# Designing a nanobody against a bacterial sensor histidine kinase

Target, a bacterial sensor histidine kinase or one domain of it: MKENIVKEGRCYIGTSGWSYSHWSKGVFYPRGMKSGEWLPFFSQRFSTVEINSSFYRLPSSEMFKRWRDVTGDGFQFAVKLWRRVTHERKLANCTRELKDFFTAAAELEPKLGPLLIQLPPFLKCNLELLDGFLSELNNATVETRWNVTVEFRNTEWLCEPVYQLLNRYDVSLCLADMPRCPITEPNNASFVYIRRHGPGGTYSGCYSPEEIAGDAGRIREWLREGRDVYVYYNNDIDGHAVTNAGQLIEAVNIKLENG

Starting nanobody, numbered sequentially along the chain: QVQLQESGGGLVQAGGSLRLSCAASGSIYSIPRMGWYRQAPGKEREFVATILRGGKANYADSVKGRFTISRDNAKNTVYLQMNSLKPEDTAVYYCAVRARSRPRGRIGLNYWGQGTQVTVSS

Folding the sequences together gives this model.
Amino acid sequence: MKENIVKEGRCYIGTSGWSYSHWSKGVFYPRGMKSGEWLPFFSQRFSTVEINSSFYRLPSSEMFKRWRDVTGDGFQFAVKLWRRVTHERKLANCTRELKDFFTAAAELEPKLGPLLIQLPPFLKCNLELLDGFLSELNNATVETRWNVTVEFRNTEWLCEPVYQLLNRYDVSLCLADMPRCPITEPNNASFVYIRRHGPGGTYSGCYSPEEIAGDAGRIREWLREGRDVYVYYNNDIDGHAVTNAGQLIEAVNIKLENG
Amino acid sequence: QVQLQESGGGLVQAGGSLRLSCAASGSIYSIPRMGWYRQAPGKEREFVATILRGGKANYADSVKGRFTISRDNAKNTVYLQMNSLKPEDTAVYYCAVRARSRPRGRIGLNYWGQGTQVTVSS
């Protein structure tokens, strides 16, 4: 049997958000650094960030342009979808909101990373609703090359019919560690997306070296399969997210060099 | 740019078999996922099968057990073996891939073939 030549995917490790005052005064940002200087500083240390402020309001095109312009070459922005679409409209009748969101976020190119669609825990499993939404989304993103991932917060969604639907659209099942809805295995999508919400799902606490090493090992296998992997630490309290992201970068890079 | 060349379509009697192939060429560093879709007259394009670089495959319920997807990573080629064909399988079949052109580039466009006609007569 002819040997398959493996060309590895790329790994992007960062945090959910960057604009945290509790990271100032030497925790992560140097003393005296103004908040407007935080993103350029962050981008010198990490290759990616998940924009989470977009969940609460649609950023202007000018704001997306500024984020693009102040970061280094090769930096990637994952973008969290506006809660008006997911939490208020519950995926229905949101064509205008999607168009406005995509138009503004396109200003991030060529640094536009995956779109994160986090569904609320109160949204019950409805395959027809999700299918219609993903169909609309897929049609809108065919030419823009936007990678899509969905984070479920209701275990009713964690079933084979839903995974088949995601596979159909090449939408990544977001891996996450919320205690009430843990998701540990990726679906059959072209990339892997991981969110780490802190031990116990409290947005706090520090992951152990053993937990970091376990994630690093799994990431290396997906990279060898040729899948890109995106990882965002959301345990921002006490600066643990930047610490754990740095530890994971080291663990993955060390193994890639030895591999 | 990535170019896709499909082949293997044609006319076949119900119960027969066809094998489709699709070769990807051009500026390709990696193709993590390859797939087949189809569009019957007057219907929306629908998913048929997809396969990851490591060989993990996924199928639409309507073809499961009758169709087999495989890929040759060295040739950047995906195949669809279609057995026990039914008139309902009549469609234009499209190859689709997501590819990365450079080692440090992001995964790029959805690339589609021009399609190959499969017609299953009763």
């Amino acid at each position: 049997m002819k040997e398959n030549i493996v060309k590895e995917g790329r790994c992007y490790i960062g945090t959910s958000g960057w604009s945290y005052s509790h990271w100032s005064k030497g925790v992560f940002y140097p003393r005296g650094m103004k908040s407007g200087e935080w993103l350029p500083f962050f981008s010198q240390r990490f290759s990616t960030v998940e924009i989470n402020s977009s969940f609460y309001r649609l950023p202007s095109s000018e704001m997306f342009k500024r984020w693009r312009d102040v970061t280094g070459d090769g930096f990637q922005f994952a973008v969290k979808l506006w809660r008006r679409v997911t939490h208020e409209r519950k995926l229905a009748n949101c064509t205008r909101e999607l168009k406005d969101f995509f138009t503004a976020a396109a200003e991030l190119e060529p640094k536009l990373g995956p779109l994160l669609i986090q569904l609320p825990p109160f949204l019950k499993c409805n395959l027809e609703l999700l299918d219609g939404f993903l169909s609309e989304l897929n049609n809108a993103t065919v030419e823009t090359r936007w990678n899509v991932t969905v984070e479920f917060r209701n275990t009713e969604w964690l079933c084979e019919p839903v995974y088949q639907l995601l596979n159909r659209y090449d939408v990544s099942l977001c891996l996450a560690d919320m205690p009430r809805c843990p998701i540990t295995e990726p679906n059959n999508a072209s990339f892997v997306y991981i969110r780490r919400h802190g031990p116990g799902g409290t947005y706090s606490g520090c992951y152990s070296p053993e937990e970091i090493a376990g994630d690093a090992g799994r990431i290396r296998e997906w990279l060898r399969e040729g899948r890109d992997v995106y990882v965002y630490y959301n345990n921002d309290i006490d600066g643990h997210a930047v610490t754990n992201a740095g530890q994971l970068i080291e663990a993955v890079n060390i193994k890639l060099e030895n591999g | 740019q990535v170019q896709l060349q499909e082949s293997g379509g044609g006319l076949v009697q119900a119960g027969g078999s066809l094998r489709l192939s699709c070769a990807a060429s051009g500026s390709i560093y990696s193709i993590p996922r390859m797939g087949w879709y189809r569009q019957a007259p007057g219907k929306e394009r629908e998913f048929v099968a997809t396969i990851l670089r490591g060989g993990k495959a996924n199928y639409a319920d309507s073809v499961k057990g009758r169709f087999t997807i495989s890929r040759d990573n060295a040739k950047n080629t995906v195949y669809l073996q279609m057995n026990s064909l039914k008139p309902e399988d009549t469609a234009v079949y499209y190859c689709a891939v997501r590819a990365r052109s450079r080692p440090r580039g992001r995964i790029g466009l959805n690339y589609w073939g021009q399609g190959t006609q499969v017609t299953v007569s009763s």

All structures and binding outcomes here are predictions from a computational model, and none has been measured experimentally.

## CDR1 and CDR2

The first variant is I28Y, at a CDR1 isoleucine that has no stable contact with the target. Predicted binding is essentially unchanged. Tyr28 finds no partner either, which probably explains why the larger ring adds nothing. The starting design remains the current lead.

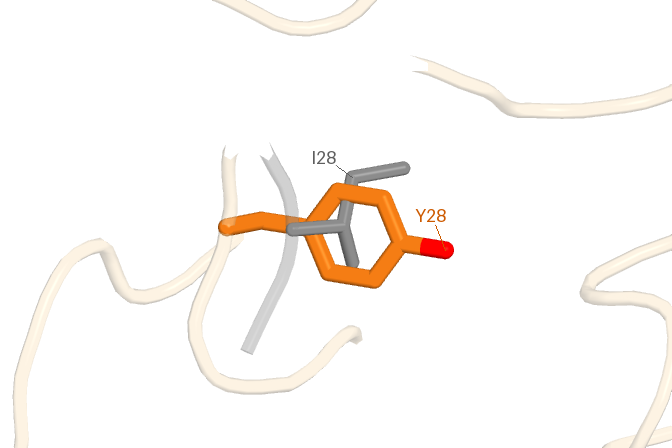
The I28Y site, with no target residue near enough to draw; close-ups show old side chains in gray, new ones in orange and target residues in blue. Here and below, any dashes link polar atoms that lie close in one sampled model; a bond that most other predictions lack is treated as absent in the text.

N58S edits a CDR2 asparagine that rests against the target's Asn167. This edit is predicted to boost binding, and the variant becomes the current lead. Ser58 hydrogen bonds to Asn167 and also packs against target Asn188. The shorter side chain plausibly places its polar group at a better distance for bonding.

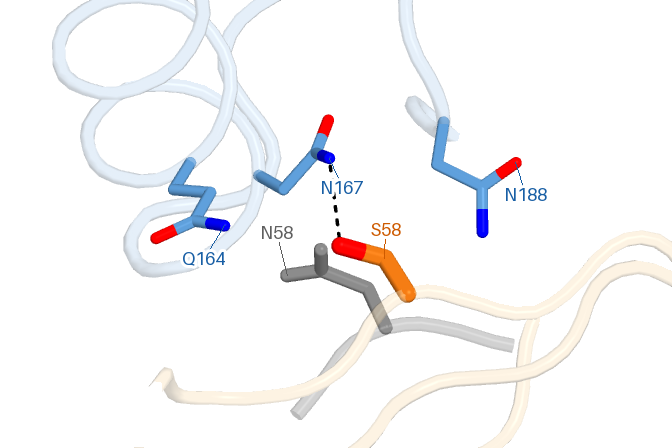
N58S beside target Gln164, Asn167 and Asn188.

R53Y replaces a CDR2 arginine that hydrogen bonds to the backbone of target Ile5 and lies against Lys7 and Glu225. The model predicts about the same binding, so the edit is set aside. Tyr53 gives up the Ile5 and Lys7 contacts and packs against target Glu225 and Gly226, apparently an even trade.

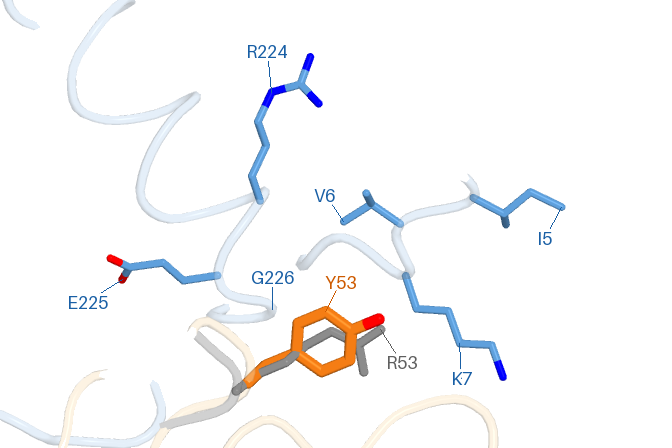
R53Y among target residues including Ile5, Lys7, Glu225 and Gly226.

## The arginines of CDR1 and CDR3

In R33Y/G108R, the two old residues play very different roles. Arg33 of CDR1 forms a salt bridge with target Asp170, hydrogen bonds to the backbones of Asn167 and Asn188, and packs against Ala189 and Ser190. Gly108 of CDR3 only grazes target Arg145. The pair is predicted to diminish binding sharply and is dropped. The model cannot place this nanobody with confidence. Tyrosine cannot supply the salt bridge, and a new arginine near Arg145 could be repelled, but the two effects cannot be separated.

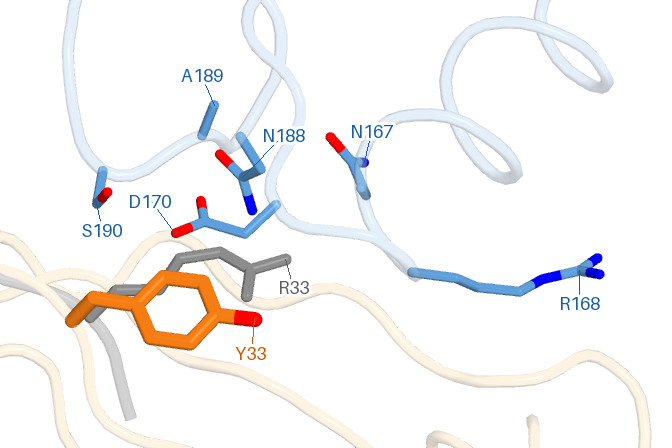
The R33Y edit near target Asn167, Asp170, Asn188 and Ser190.

R106G removes a CDR3 side chain that forms a salt bridge with target Glu109. On its own, this edit is predicted to diminish binding greatly, and it is not kept. Gly106 merely brushes target Gln76, and the binder's Leu109 loses its contact with target Arg145. The missing charge pair is a likely cause, perhaps compounded by a looser loop.

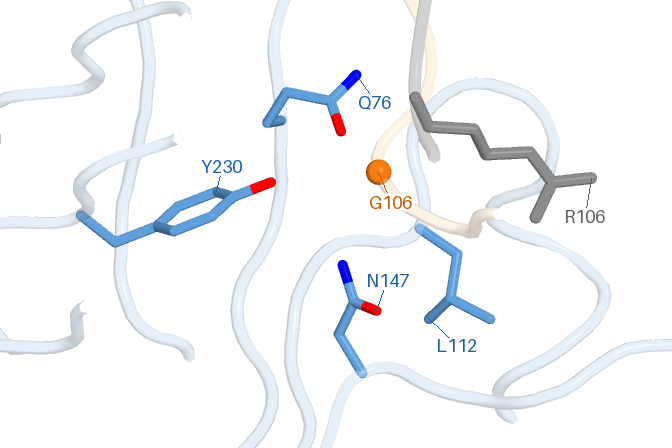
R106G with target Gln76, Leu112, Asn147 and Tyr230.

## CDR1 and CDR2 around target Gly226

P32V changes a CDR1 proline in faint contact with target Ser190 and Gly226. Valine is predicted to boost binding, making this variant the current lead. Val32 packs against both residues and reaches target Arg227. Its branched side chain seems to fill the space better, and replacing proline may also let the backbone adjust.

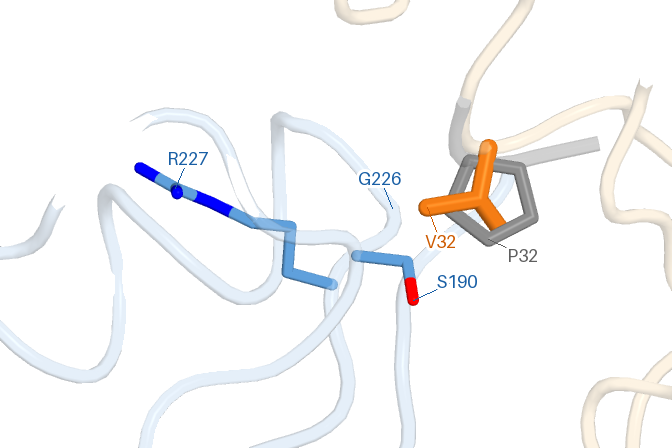
P32V next to target Ser190, Gly226 and Arg227.

R53Y now returns in the Val32 background, where Arg53 hydrogen bonds to the backbone of target Lys7 and packs against Lys7 and Glu225. Again predicted binding holds level, and the current lead stands. Tyr53 keeps these contacts and adds target Gly226, but the binder's Val32 loses Gly226 and its Lys56 loses a backbone hydrogen bond to target Asn188. Gains and losses may cancel.

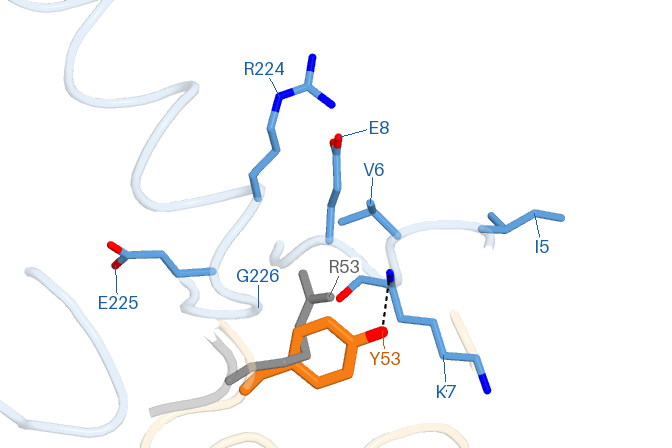
R53Y in the Val32 background, with target Lys7, Glu225 and Gly226 among the residues drawn.

## The CDR3 loop

S101G alters a serine with no lasting target contact. The edit is predicted to diminish binding and is discarded. Gly101 makes no contact either, but the binder's Arg100, Arg104 and Arg106 lose hydrogen bonds to target Gly226, Arg10 and Leu112, respectively. Glycine allows more backbone conformations, so it may unsettle the loop that positions these arginines.

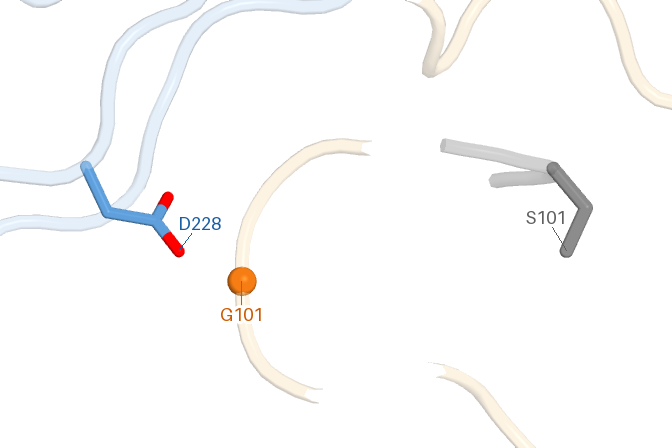
S101G near target Asp228.

A99R/R102M also changes residues without stable target contacts. Together, these edits are predicted to diminish binding severely, so neither is kept. The new side chains find no steady partners, yet the nanobody shifts, and its Arg100 moves from target Gly226 toward Lys7 and Gly9. Direct contacts at the edited positions do not explain the loss, though an altered loop shape might.

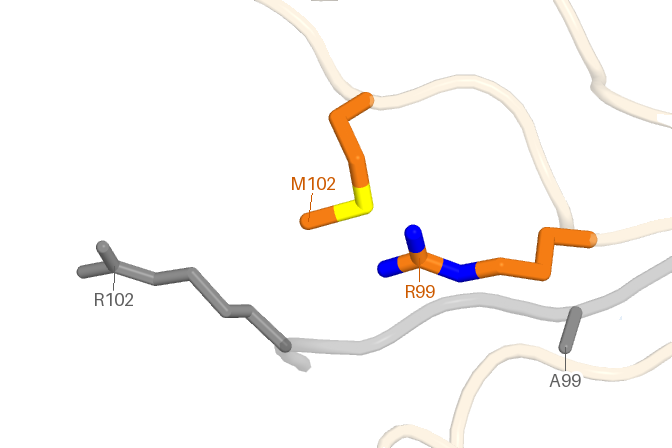
The A99R/R102M sites, with no target residue near enough to draw.

R98Q/R100S replaces arginines that pair with target aspartates. Arg98 forms a salt bridge with Asp170 and hydrogen bonds to Asn147 and Ser190, while Arg100 pairs with Asp228 and bonds to the Gly226 backbone. This variant is predicted to diminish binding greatly and is dropped. The nanobody adopts a different pose, with Gln98 bonded to the backbone of target Glu225 and Ser100 just reaching Asn188. The salt bridges probably help fix its orientation, although their separate contributions are unknown.

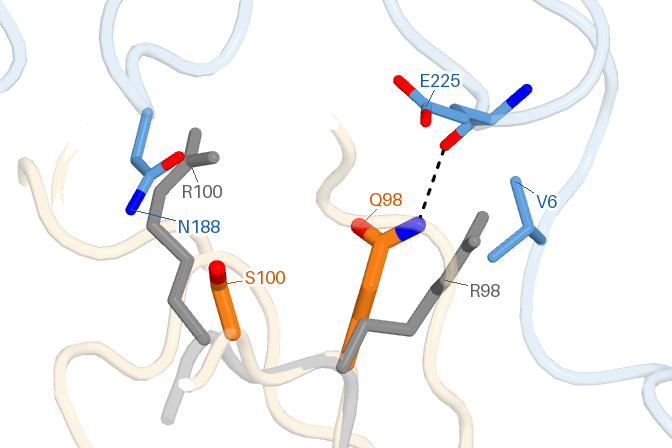
R98Q/R100S with target Val6, Asn188 and Glu225.

I107L swaps an isoleucine that lightly touches target Ser190 and Asp228 for its isomer. Predicted binding hardly moves, and Ile107 stays. Leu107 skims target Asn147 and Ser190, suggesting a fit too loose for branching to matter.

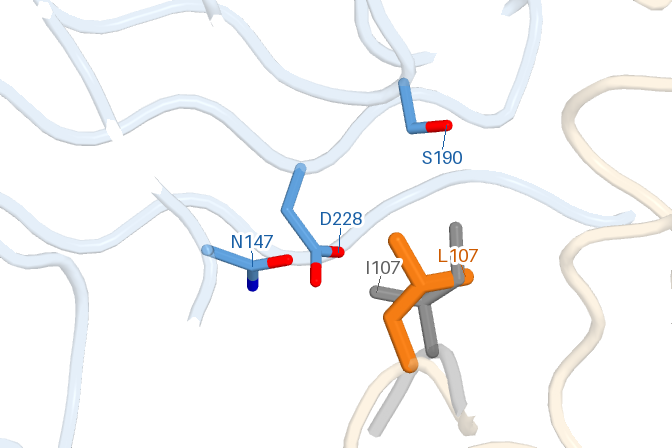
I107L near target Asn147, Ser190 and Asp228.

## Around target Asn167, Asp170 and Lys7

R33L/S58D removes both the Arg33 network around target Asp170 and the serine that bonds to target Asn167. The combination is predicted to diminish binding and is not carried forward. Leu33 makes only glancing contact with target Asp170, Asn188 and Ser190. Asp58 preserves the serine's contacts but brings a negative charge near target Glu160. Either the lost salt bridge or the added repulsion could be responsible.

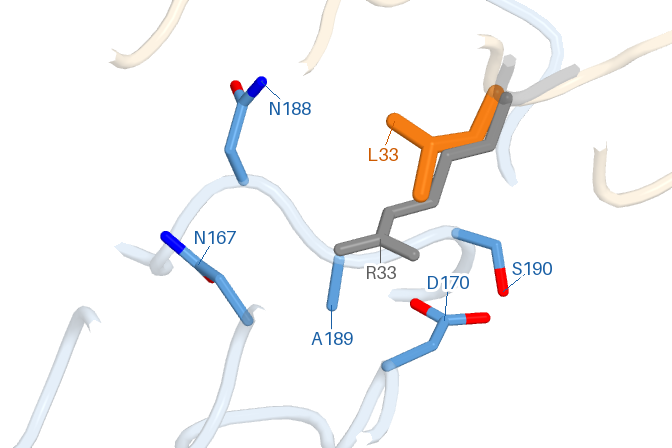
The R33L edit of R33L/S58D, near target Asn167, Asp170, Asn188 and Ser190.

Y29F takes the hydroxyl from a CDR1 tyrosine that packs against target Lys7 and shares a backbone hydrogen bond with it. The model sees little difference in binding, and Tyr29 stays. Phe29 packs against target Val6 and Lys7, so the hydroxyl appears dispensable when the ring remains.

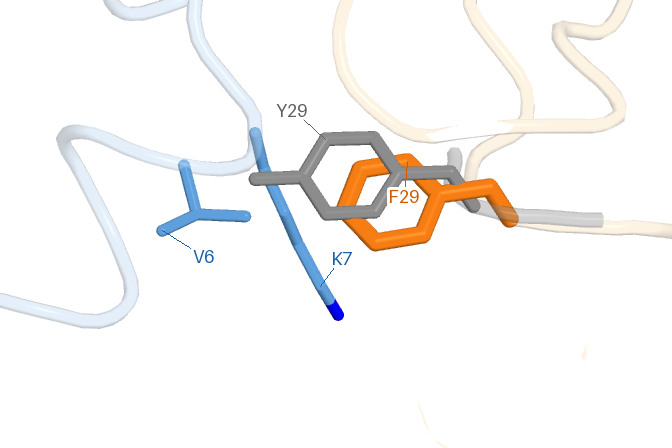
Y29F against target Val6 and Lys7.

R53Y/Y59L combines two CDR2 edits. Arg53 contacts target Lys7 and Glu225 as before, and Tyr59 only grazes target Gln164. The pair is predicted to boost binding, and this variant becomes the current lead. Tyr53 again adds target Gly226, while Leu59 gains a backbone hydrogen bond to Gln164. Nearby, the binder's Gly54 forms a backbone-to-backbone bond with target Glu225 and its framework Phe47 packs against Asn167, although its Val32 loses contact with Gly226 and Arg227. CDR2 may be seating more closely. Since R53Y alone was neutral in this background, Y59L seems necessary for the gain, but it may need Tyr53 as a partner.

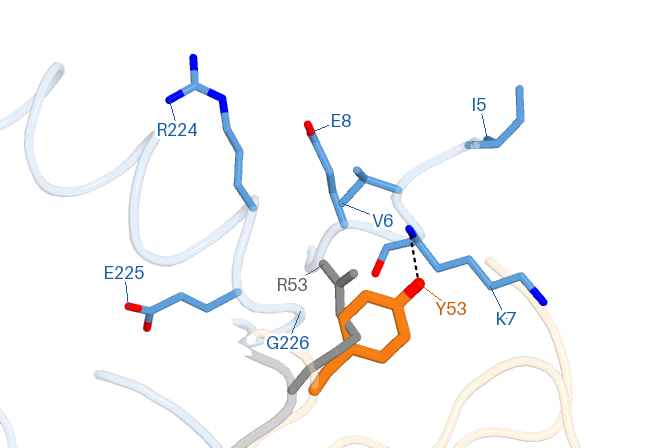
The R53Y edit of R53Y/Y59L, with target residues including Lys7, Glu225 and Gly226.

R33L now comes alone, replacing the arginine that pairs with target Asp170 and bonds to the Asn167 and Asn188 backbones. It is predicted to diminish binding, so Arg33 stays. Leu33 packs against target Asp170 and Ser190 but offers neither charge nor side-chain hydrogen bonds. With the edit isolated, the likely lesson is that nonpolar packing cannot replace this polar network.

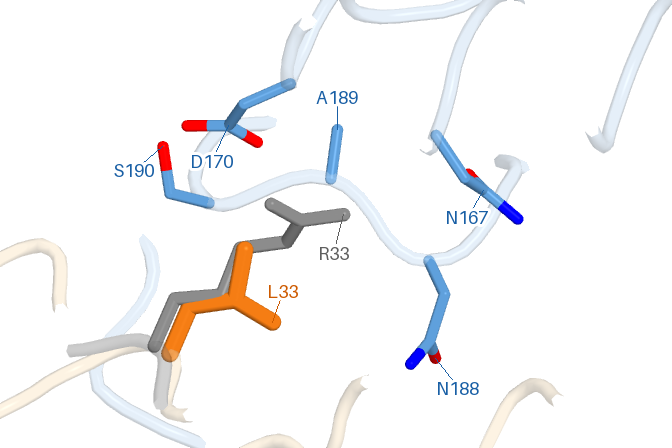
R33L alone, beside target Asn167, Asp170, Asn188 and Ser190.

Y29D/R102M replaces the ring lying against target Lys7 and a CDR3 arginine with no steady partner. These edits are predicted to diminish binding sharply, and both are dropped. The pose shifts, Asp29 holds no contact despite a charge complementary to Lys7, and Met102 just brushes target Arg145. Losing the ring may matter, but R102M appears in both variants with this kind of shift and is never tested alone.

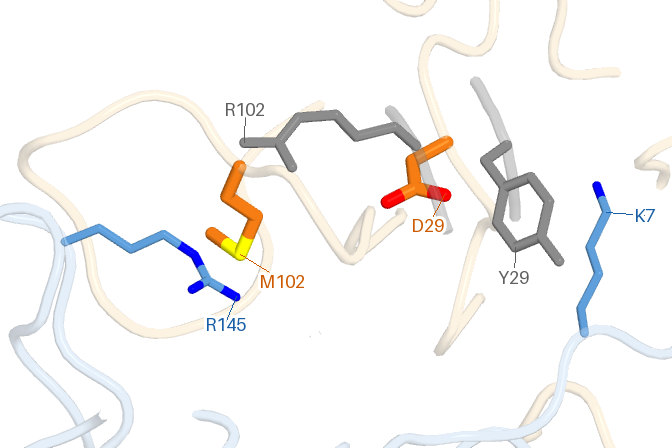
Y29D/R102M with target Lys7 and Arg145.

## What this target wants from a binder

The best design overall carries P32V/R53Y/N58S/Y59L. Together these edits are predicted to boost binding greatly over the starting nanobody, and the interface is modelled with confidence.

Its sequence is: QVQLQESGGGLVQAGGSLRLSCAASGSIYSIVRMGWYRQAPGKEREFVATILYGGKASLADSVKGRFTISRDNAKNTVYLQMNSLKPEDTAVYYCAVRARSRPRGRIGLNYWGQGTQVTVSS

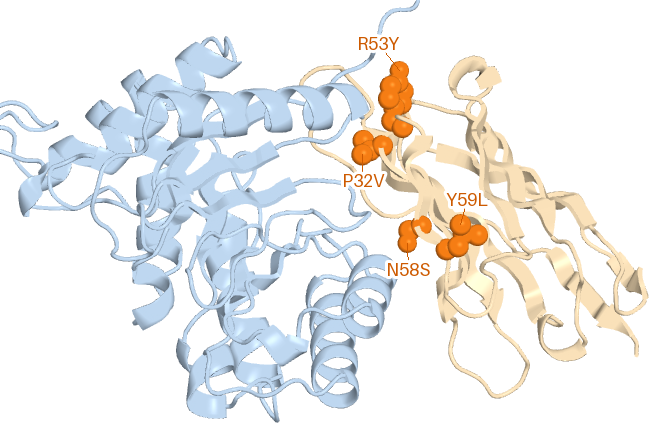
The final complex, with the target in pale blue, the binder in pale orange and the changed side chains as orange spheres.

The predictions favor binder arginines facing the target's acidic residues: Arg33 and Arg98 at Asp170, Arg100 at Asp228, and Arg106 at Glu109. Single edits support Arg33 and Arg106, whereas Arg98 and Arg100 are tested only together.

Around these anchors, the model prefers valine at binder position 32 against target Ser190, a small hydrogen-bonding serine at 58 beside Asn167, and Leu59 near Gln164 in combination with Tyr53. Either tyrosine or phenylalanine suits position 29 against target Lys7, while the swaps tried at 28 and 107 make little difference.

The predictions argue against removing the anchoring charges or putting glycine at 101 or 106. Aspartate at 29 or 58 and the A99R, R102M and G108R edits also warrant caution, although each appears only in a pair. Even CDR3 residues that make no steady target contact can matter, probably by holding their neighbors in place.